Side-chain replacements in a minibinder against a bacterial nucleotidyltransferase domain protein

The target is a bacterial polymerase beta nucleotidyltransferase domain-containing protein, possibly a single domain of it.

Target sequence: MTCKLSINEKNMIKKRIKDILSSEEEVQKIVVFGSFLESDMPNDIDIAVFQNSSNDYLPLSMKYRRLLRGLLPTIPYDIVPIHFYAKGSFLEHIKTGDIIFER

Starting minibinder sequence: PPGETEEERAARIRKTLRLFLRVMDRIEAALDAKGSPEAAAVREFLIGVIERFMRRDPDNGPATLVFLERVLAEVLQ

The predicted pose of the binder on its target:
Amino acid sequence: MTCKLSINEKNMIKKRIKDILSSEEEVQKIVVFGSFLESDMPNDIDIAVFQNSSNDYLPLSMKYRRLLRGLLPTIPYDIVPIHFYAKGSFLEHIKTGDIIFER
Amino acid sequence: PPGETEEERAARIRKTLRLFLRVMDRIEAALDAKGSPEAAAVREFLIGVIERFMRRDPDNGPATLVFLERVLAEVLQ
Repeated sequence: MTCKLSINEKNMIKKRIKDILSSEEEVQKIVVFGSFLESDMPNDIDIAVFQNSSNDYLPLSMKYRRLLRGLLPTIPYDIVPIHFYAKGSFLEHIKTGDIIFER
Repeated sequence: PPGETEEERAARIRKTLRLFLRVMDRIEAALDAKGSPEAAAVREFLIGVIERFMRRDPDNGPATLVFLERVLAEVLQ
């Protein structure tokens, strides 16, 4: 589902994501990337969450989704937990994103 | 699929997992809204289903998604 988002609406969405997820002690950096940055009608919101816990990908993904549940617009969103020092080519797309929180 | 690179396969699996997590979140929300005493048990069961997909059966994504959508429909009734 796609809808038109003004700059103000995008900023409010980013602030909400930041405020909620940065309260989790393991979260070190949050990056919004993908079409949300490039389009006023983004297809989805991609959220990378760099964190330093020992927890696995699925439990972290589910925790962060639960924390954001019902608090974002109806646009689909994906949350990608990433170990803070992770490496790999998949990070190149995230590196061009908007850092909305960094501890 | 024939001719798929390792990079293409990894991207397909990540896309499939994103779909699973979206449906999983809707299932959890529906169970919580009902105050279901089984919510924690259902969550653990579904985590196991997704972990099996990731580890043993990553080419069965469409069937797994159909299963998750069926669970969601049942919870919403």

All structures described here are computed models, and the binding outcomes drawn from them are predictions, not measurements.

The first mutant changes binder leucine 21 to lysine and isoleucine 47 to tryptophan, and is computed to be strongly unfavorable against the starting design, the initial running best. Leu21, in helix 1, originally rests on target Leu58 and Ser61, and Ile47, in helix 2, on target Met62. The mutant has no reliable pose, possibly because this largely nonpolar patch accommodates charge or extra bulk poorly.

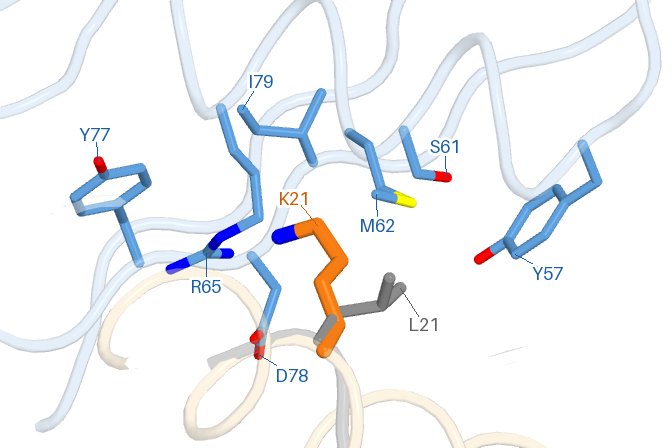
Leucine 21 to lysine, overlaid on the earlier pose near target Ser61 and Met62, with the old side chain gray, the new one orange and target residues blue. Dashes in these pictures mark polar contacts in a single prediction; only those that persist from model to model count as bonds in the text.

Pairing leucine 21 to lysine with aspartate 25 to glutamine is also computed to be highly unfavorable. Binder Asp25 normally lies against target Arg65 and forms a salt bridge with Arg69. Removing an acid and adding a base near these arginines may explain why the binder cannot be placed with confidence.

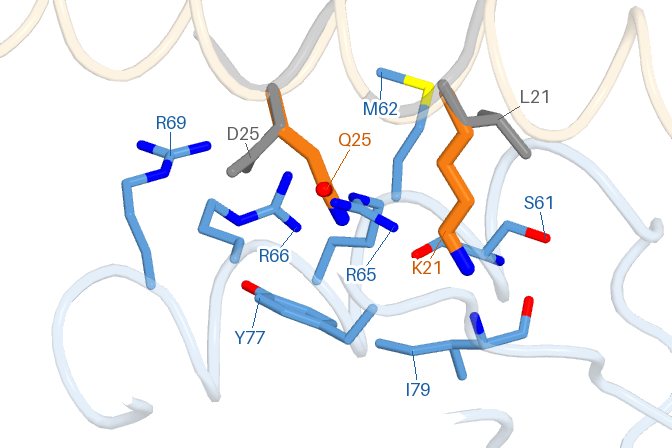
Leucine 21 to lysine and aspartate 25 to glutamine, overlaid on the earlier pose near target Ser61, Arg65 and Arg69.

Glutamate 28 to glutamine with isoleucine 47 to threonine is computed to be markedly unfavorable. In the running best, Glu28 forms salt bridges with target Arg66 and Arg69. Glutamine lacks the charge and threonine offers target Met62 less nonpolar surface, so either could account for the uncertain pose.

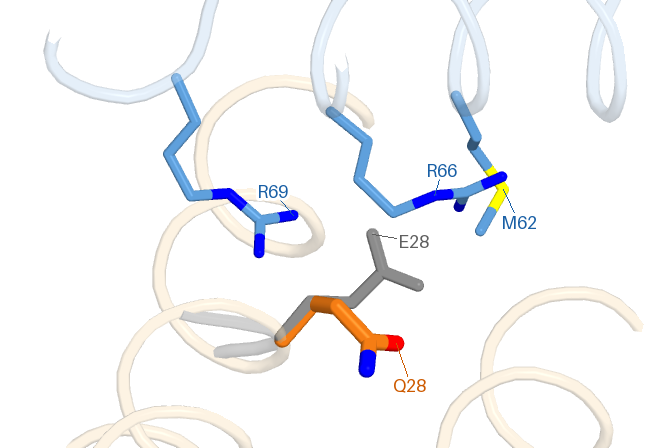
Glutamate 28 to glutamine, overlaid on the earlier pose near target Met62, Arg66 and Arg69.

When glutamate 28 to glutamine accompanies methionine 54 to valine, the result is again computed to be strongly unfavorable. No dependable complex emerges. Binder Met54 has no steady target contact to lose, which points tentatively to position 28.

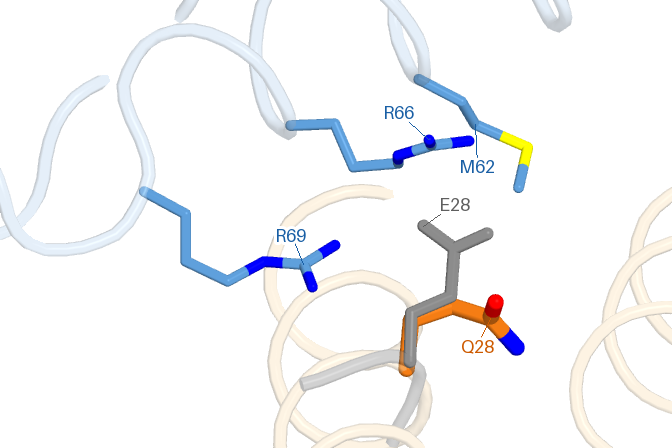
Glutamate 28 to glutamine beside target Met62, Arg66 and Arg69.

A mutant carrying leucine 21 to tryptophan and glutamate 51 to phenylalanine is computed to be very unfavorable. Both original side chains touch target Leu58. Aromatic rings may crowd that site, although the mutant's pose is too uncertain to show this.

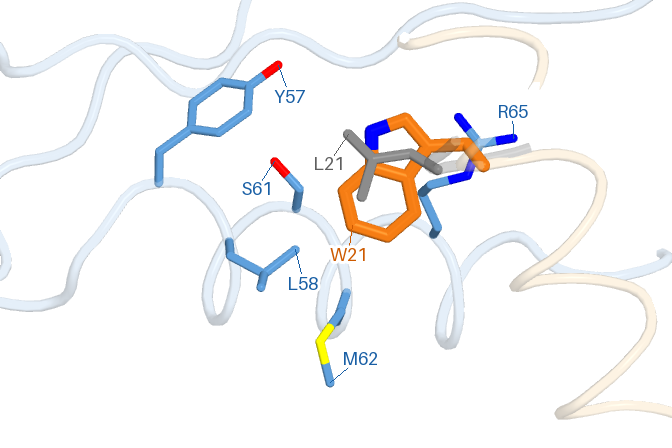
Leucine 21 to tryptophan beside target Leu58, Ser61 and Met62.

On its own, glutamate 28 to glutamine is computed to be strongly unfavorable. This replacement is enough to leave the binding mode unresolved. Because glutamine nearly matches glutamate in size, the likely cause is the loss of negative charge facing target Arg66 and Arg69, with nothing to compensate.

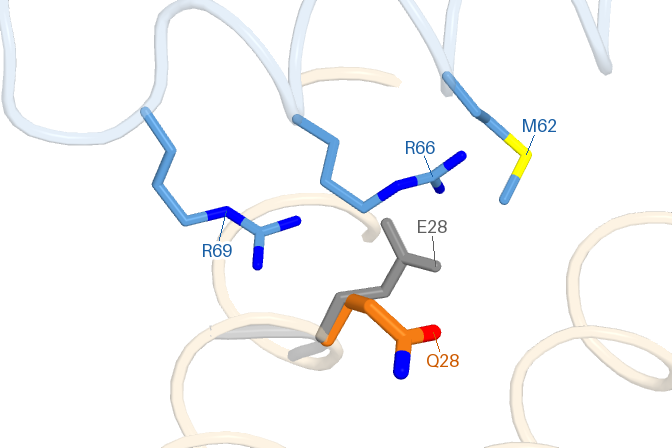
Glutamate 28 to glutamine alone, overlaid on the earlier pose near target Arg66 and Arg69.

Changing glutamate 28 to leucine and leucine 31 to alanine is computed to be unfavorable by a wide margin. No reliable pose results. Leucine cannot pair with the target arginines as Glu28 does, while binder Leu31 makes no steady target contact, so any effect of trimming it is probably indirect.

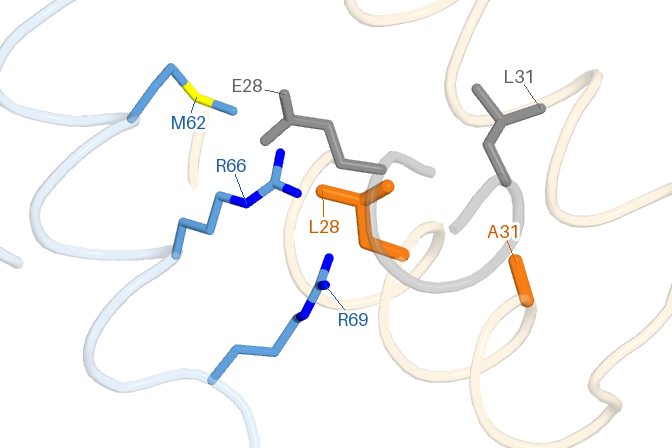
Glutamate 28 to leucine and leucine 31 to alanine, with target Met62, Arg66 and Arg69.

Alanine 29 to valine with glutamate 44 to alanine is computed to be roughly neutral, and is not carried forward. Val29 touches target Arg69 as alanine does, and binder position 44 has no steady contact in either form. Elsewhere, binder Arg22 gains packing against target Pro76, while binder Met24 loses its contact with target Met62.

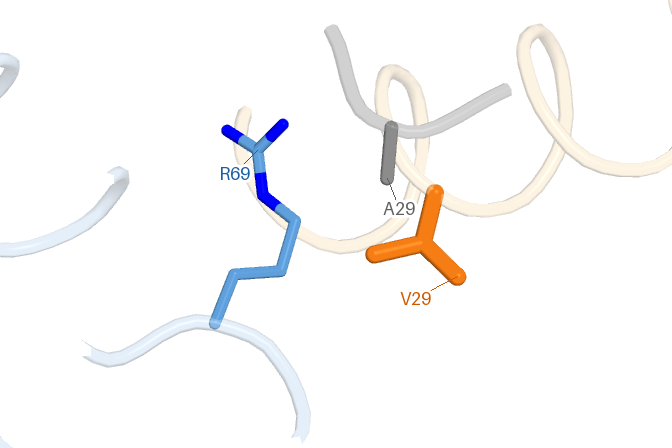
Alanine 29 to valine beside target Arg69.

Together, methionine 24 to arginine and alanine 29 to glutamine are computed to be highly unfavorable. Met24 originally lies on target Met62, and Ala29 on target Arg69. The mutant does not dock convincingly, perhaps because arginine puts positive charge at a nonpolar contact on an already basic surface, though glutamine may contribute.

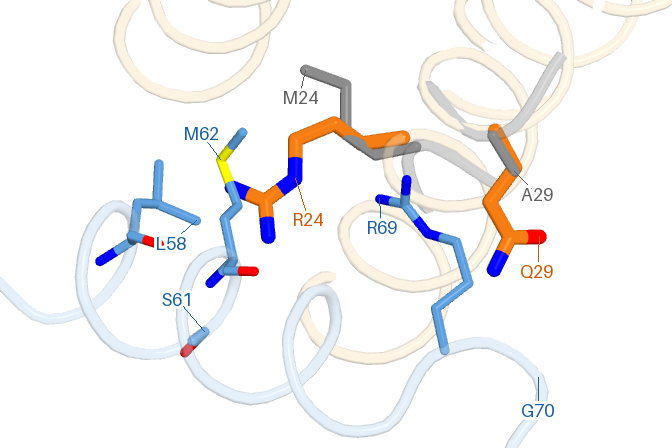
Methionine 24 to arginine and alanine 29 to glutamine, overlaid on the earlier pose near target Met62 and Arg69.

The single replacement of glutamate 28 to tryptophan is computed to be strongly unfavorable. Its pose is uncertain, but a bulky, neutral ring cannot reproduce the salt bridges to target Arg66 and Arg69.

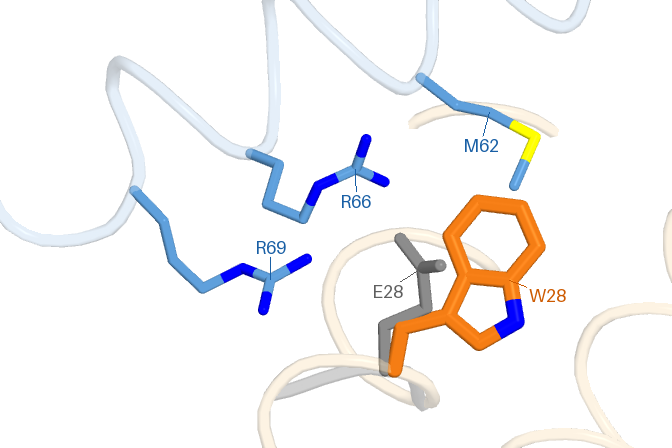
Glutamate 28 to tryptophan, overlaid on the earlier pose near target Met62, Arg66 and Arg69.

Combining arginine 22 to tyrosine with glutamate 28 to glutamine is computed to be very unfavorable. Binder Arg22 ordinarily pairs with target Asp44 and Asp78, and the mutant has no trustworthy pose. Since Gln28 alone has that effect, the role of tyrosine cannot be separated.

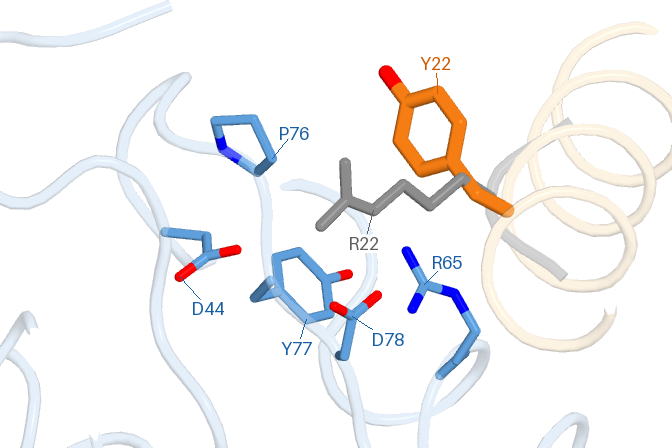
Arginine 22 to tyrosine, overlaid on the earlier pose near target Asp44 and Asp78.

Glutamate 28 to valine with aspartate 32 to glutamate is computed to be about neutral, leaving the running best unchanged. Val28 gives up the salt bridges and packs against target Met62. Where Asp32 pairs only with target Arg69, the longer Glu32 also reaches Arg66, and binder Arg43 no longer sits close to that like charge. An acid one helical turn away thus appears able to cover for Glu28, though valine's packing may also help.

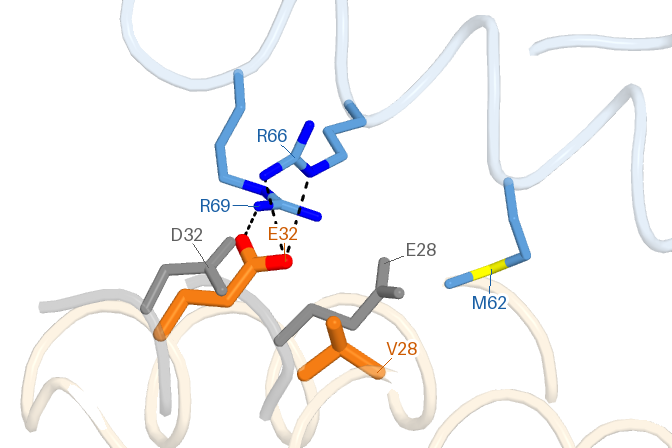
Glutamate 28 to valine and aspartate 32 to glutamate, with target Met62, Arg66 and Arg69.

With arginine 18 to tyrosine and aspartate 25 to asparagine, the outcome is computed to be markedly unfavorable. In the running best, Arg18 forms a salt bridge with target Asp78, as Asp25 does with target Arg69. Both replacements remove a complementary charge, and either may underlie the poorly defined complex.

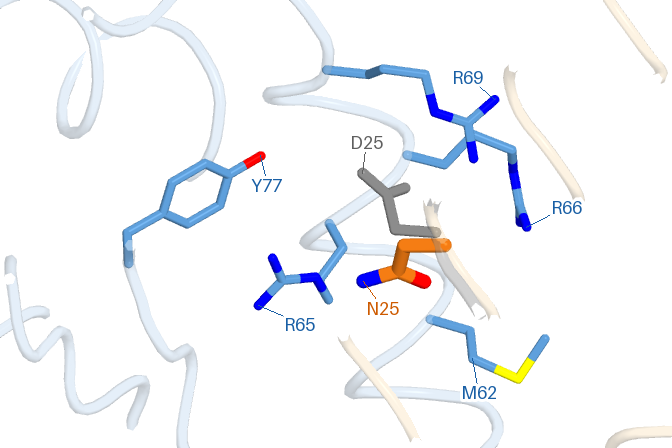
Aspartate 25 to asparagine, overlaid on the earlier pose near target Arg65 and Arg69.

Leucine 21 to tryptophan with arginine 22 to methionine is computed to be strongly unfavorable. The new contacts cannot be assigned, but tryptophan may be too large for leucine's place on target Leu58 and Ser61, and methionine has no charge to offer target Asp44 and Asp78.

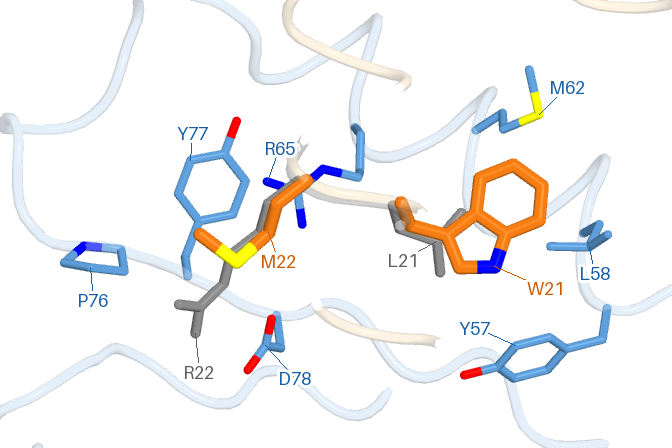
Leucine 21 to tryptophan and arginine 22 to methionine, overlaid on the earlier pose near target Leu58 and Asp78.

The replacement of methionine 24 to leucine is computed to be strongly favorable, and this mutant becomes the running best. Leu24 keeps the contact with target Met62, and the gains appear nearby: binder Asp25 adds a salt bridge to target Arg65, and binder Glu28 now packs against target Arg66 and Arg69. Leucine is shorter and less flexible than methionine, and may seat helix 1 so that its acids meet the arginines more closely.

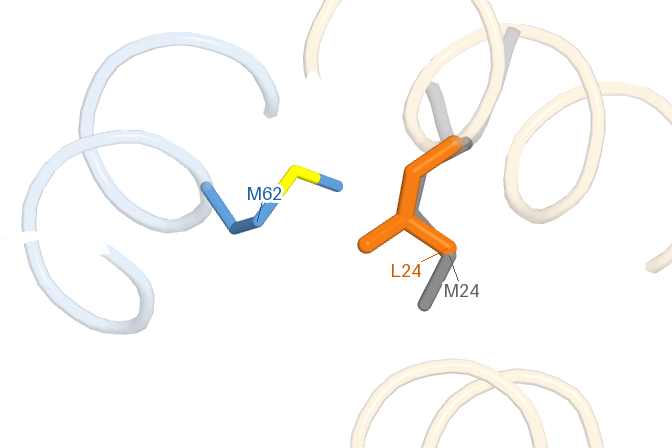
Methionine 24 to leucine beside target Met62.

On that background, arginine 18 to lysine with aspartate 32 to glutamate is computed to be favorable, and both join the running best. Arg18 here only packs against target Asp78, whereas Lys18 keeps that contact and adds a salt bridge to target Asp46. Glu32 pairs with target Arg69 as aspartate does. The new salt bridge is a plausible source of the gain, but neither replacement is tested alone.

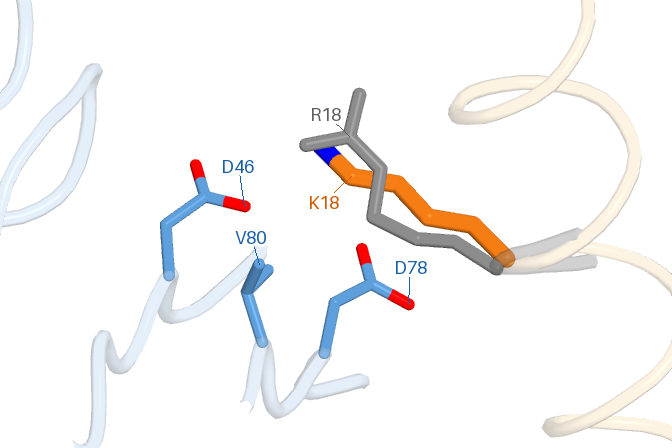
Arginine 18 to lysine beside target Asp46, Asp78 and Val80.

Adding arginine 14 to phenylalanine and phenylalanine 53 to alanine is computed to be favorable, and both are kept. Arg14 lies against target Phe90, while Phe14 instead meets target Tyr57 and Val80, whose aromatic and aliphatic surfaces should suit a nonpolar ring. Binder position 53 has no steady target contact before or after, although an indirect contribution remains possible.

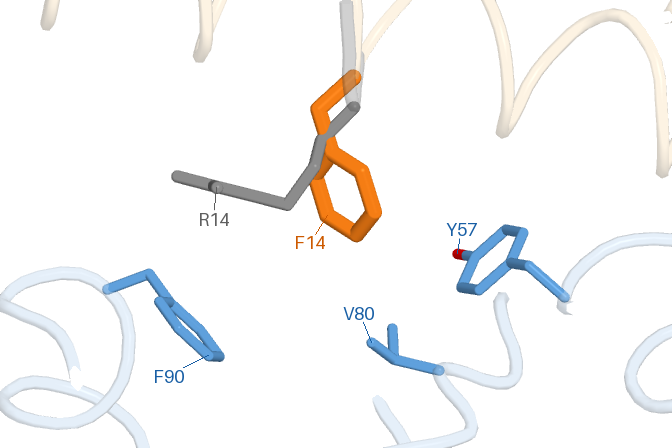
Arginine 14 to phenylalanine beside target Tyr57, Val80 and Phe90.

The best design overall carries Phe14, Lys18, Leu24, Glu32 and Ala53. It has a confidently modeled interface and is computed to be far more favorable than the start.

Final sequence: PPGETEEERAARIFKTLKLFLRVLDRIEAALEAKGSPEAAAVREFLIGVIERAMRRDPDNGPATLVFLERVLAEVLQ

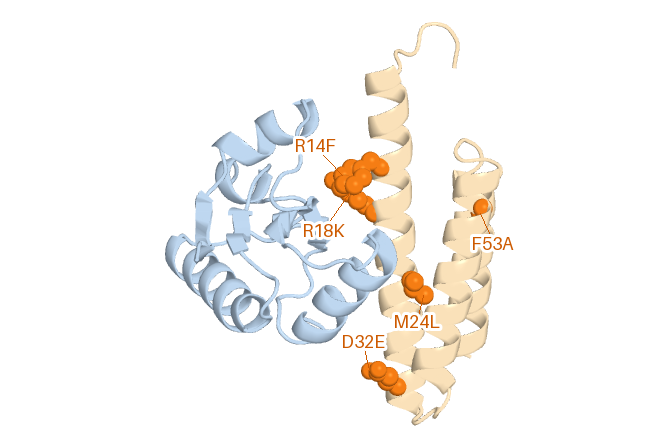
The final complex, with the target pale blue, the binder pale orange and side chains that differ from the start as orange spheres.

The predictions favor a binder that covers target Leu58, Pro59 and Met62 with medium-sized aliphatic side chains: Leu21, Leu24, Ile47 and Ile50. Leucine at 24 is the only gain traced to a single replacement. Around this patch, they favor acids at binder positions 25, 28 and 32, facing target Arg65, Arg66 and Arg69, and bases at 18 and 22, facing target Asp44, Asp46 and Asp78. Lysine at 18, and phenylalanine at 14 against target Tyr57 and Val80, also appear suitable, though each is supported only as part of a pair.

The predictions disfavor removing the charge of binder Glu28 without compensation nearby. On the weaker evidence of paired replacements, they also argue against positive charge at binder positions 21 or 24, tryptophan at 21 or 47, and neutral side chains at 18, 22 or 25.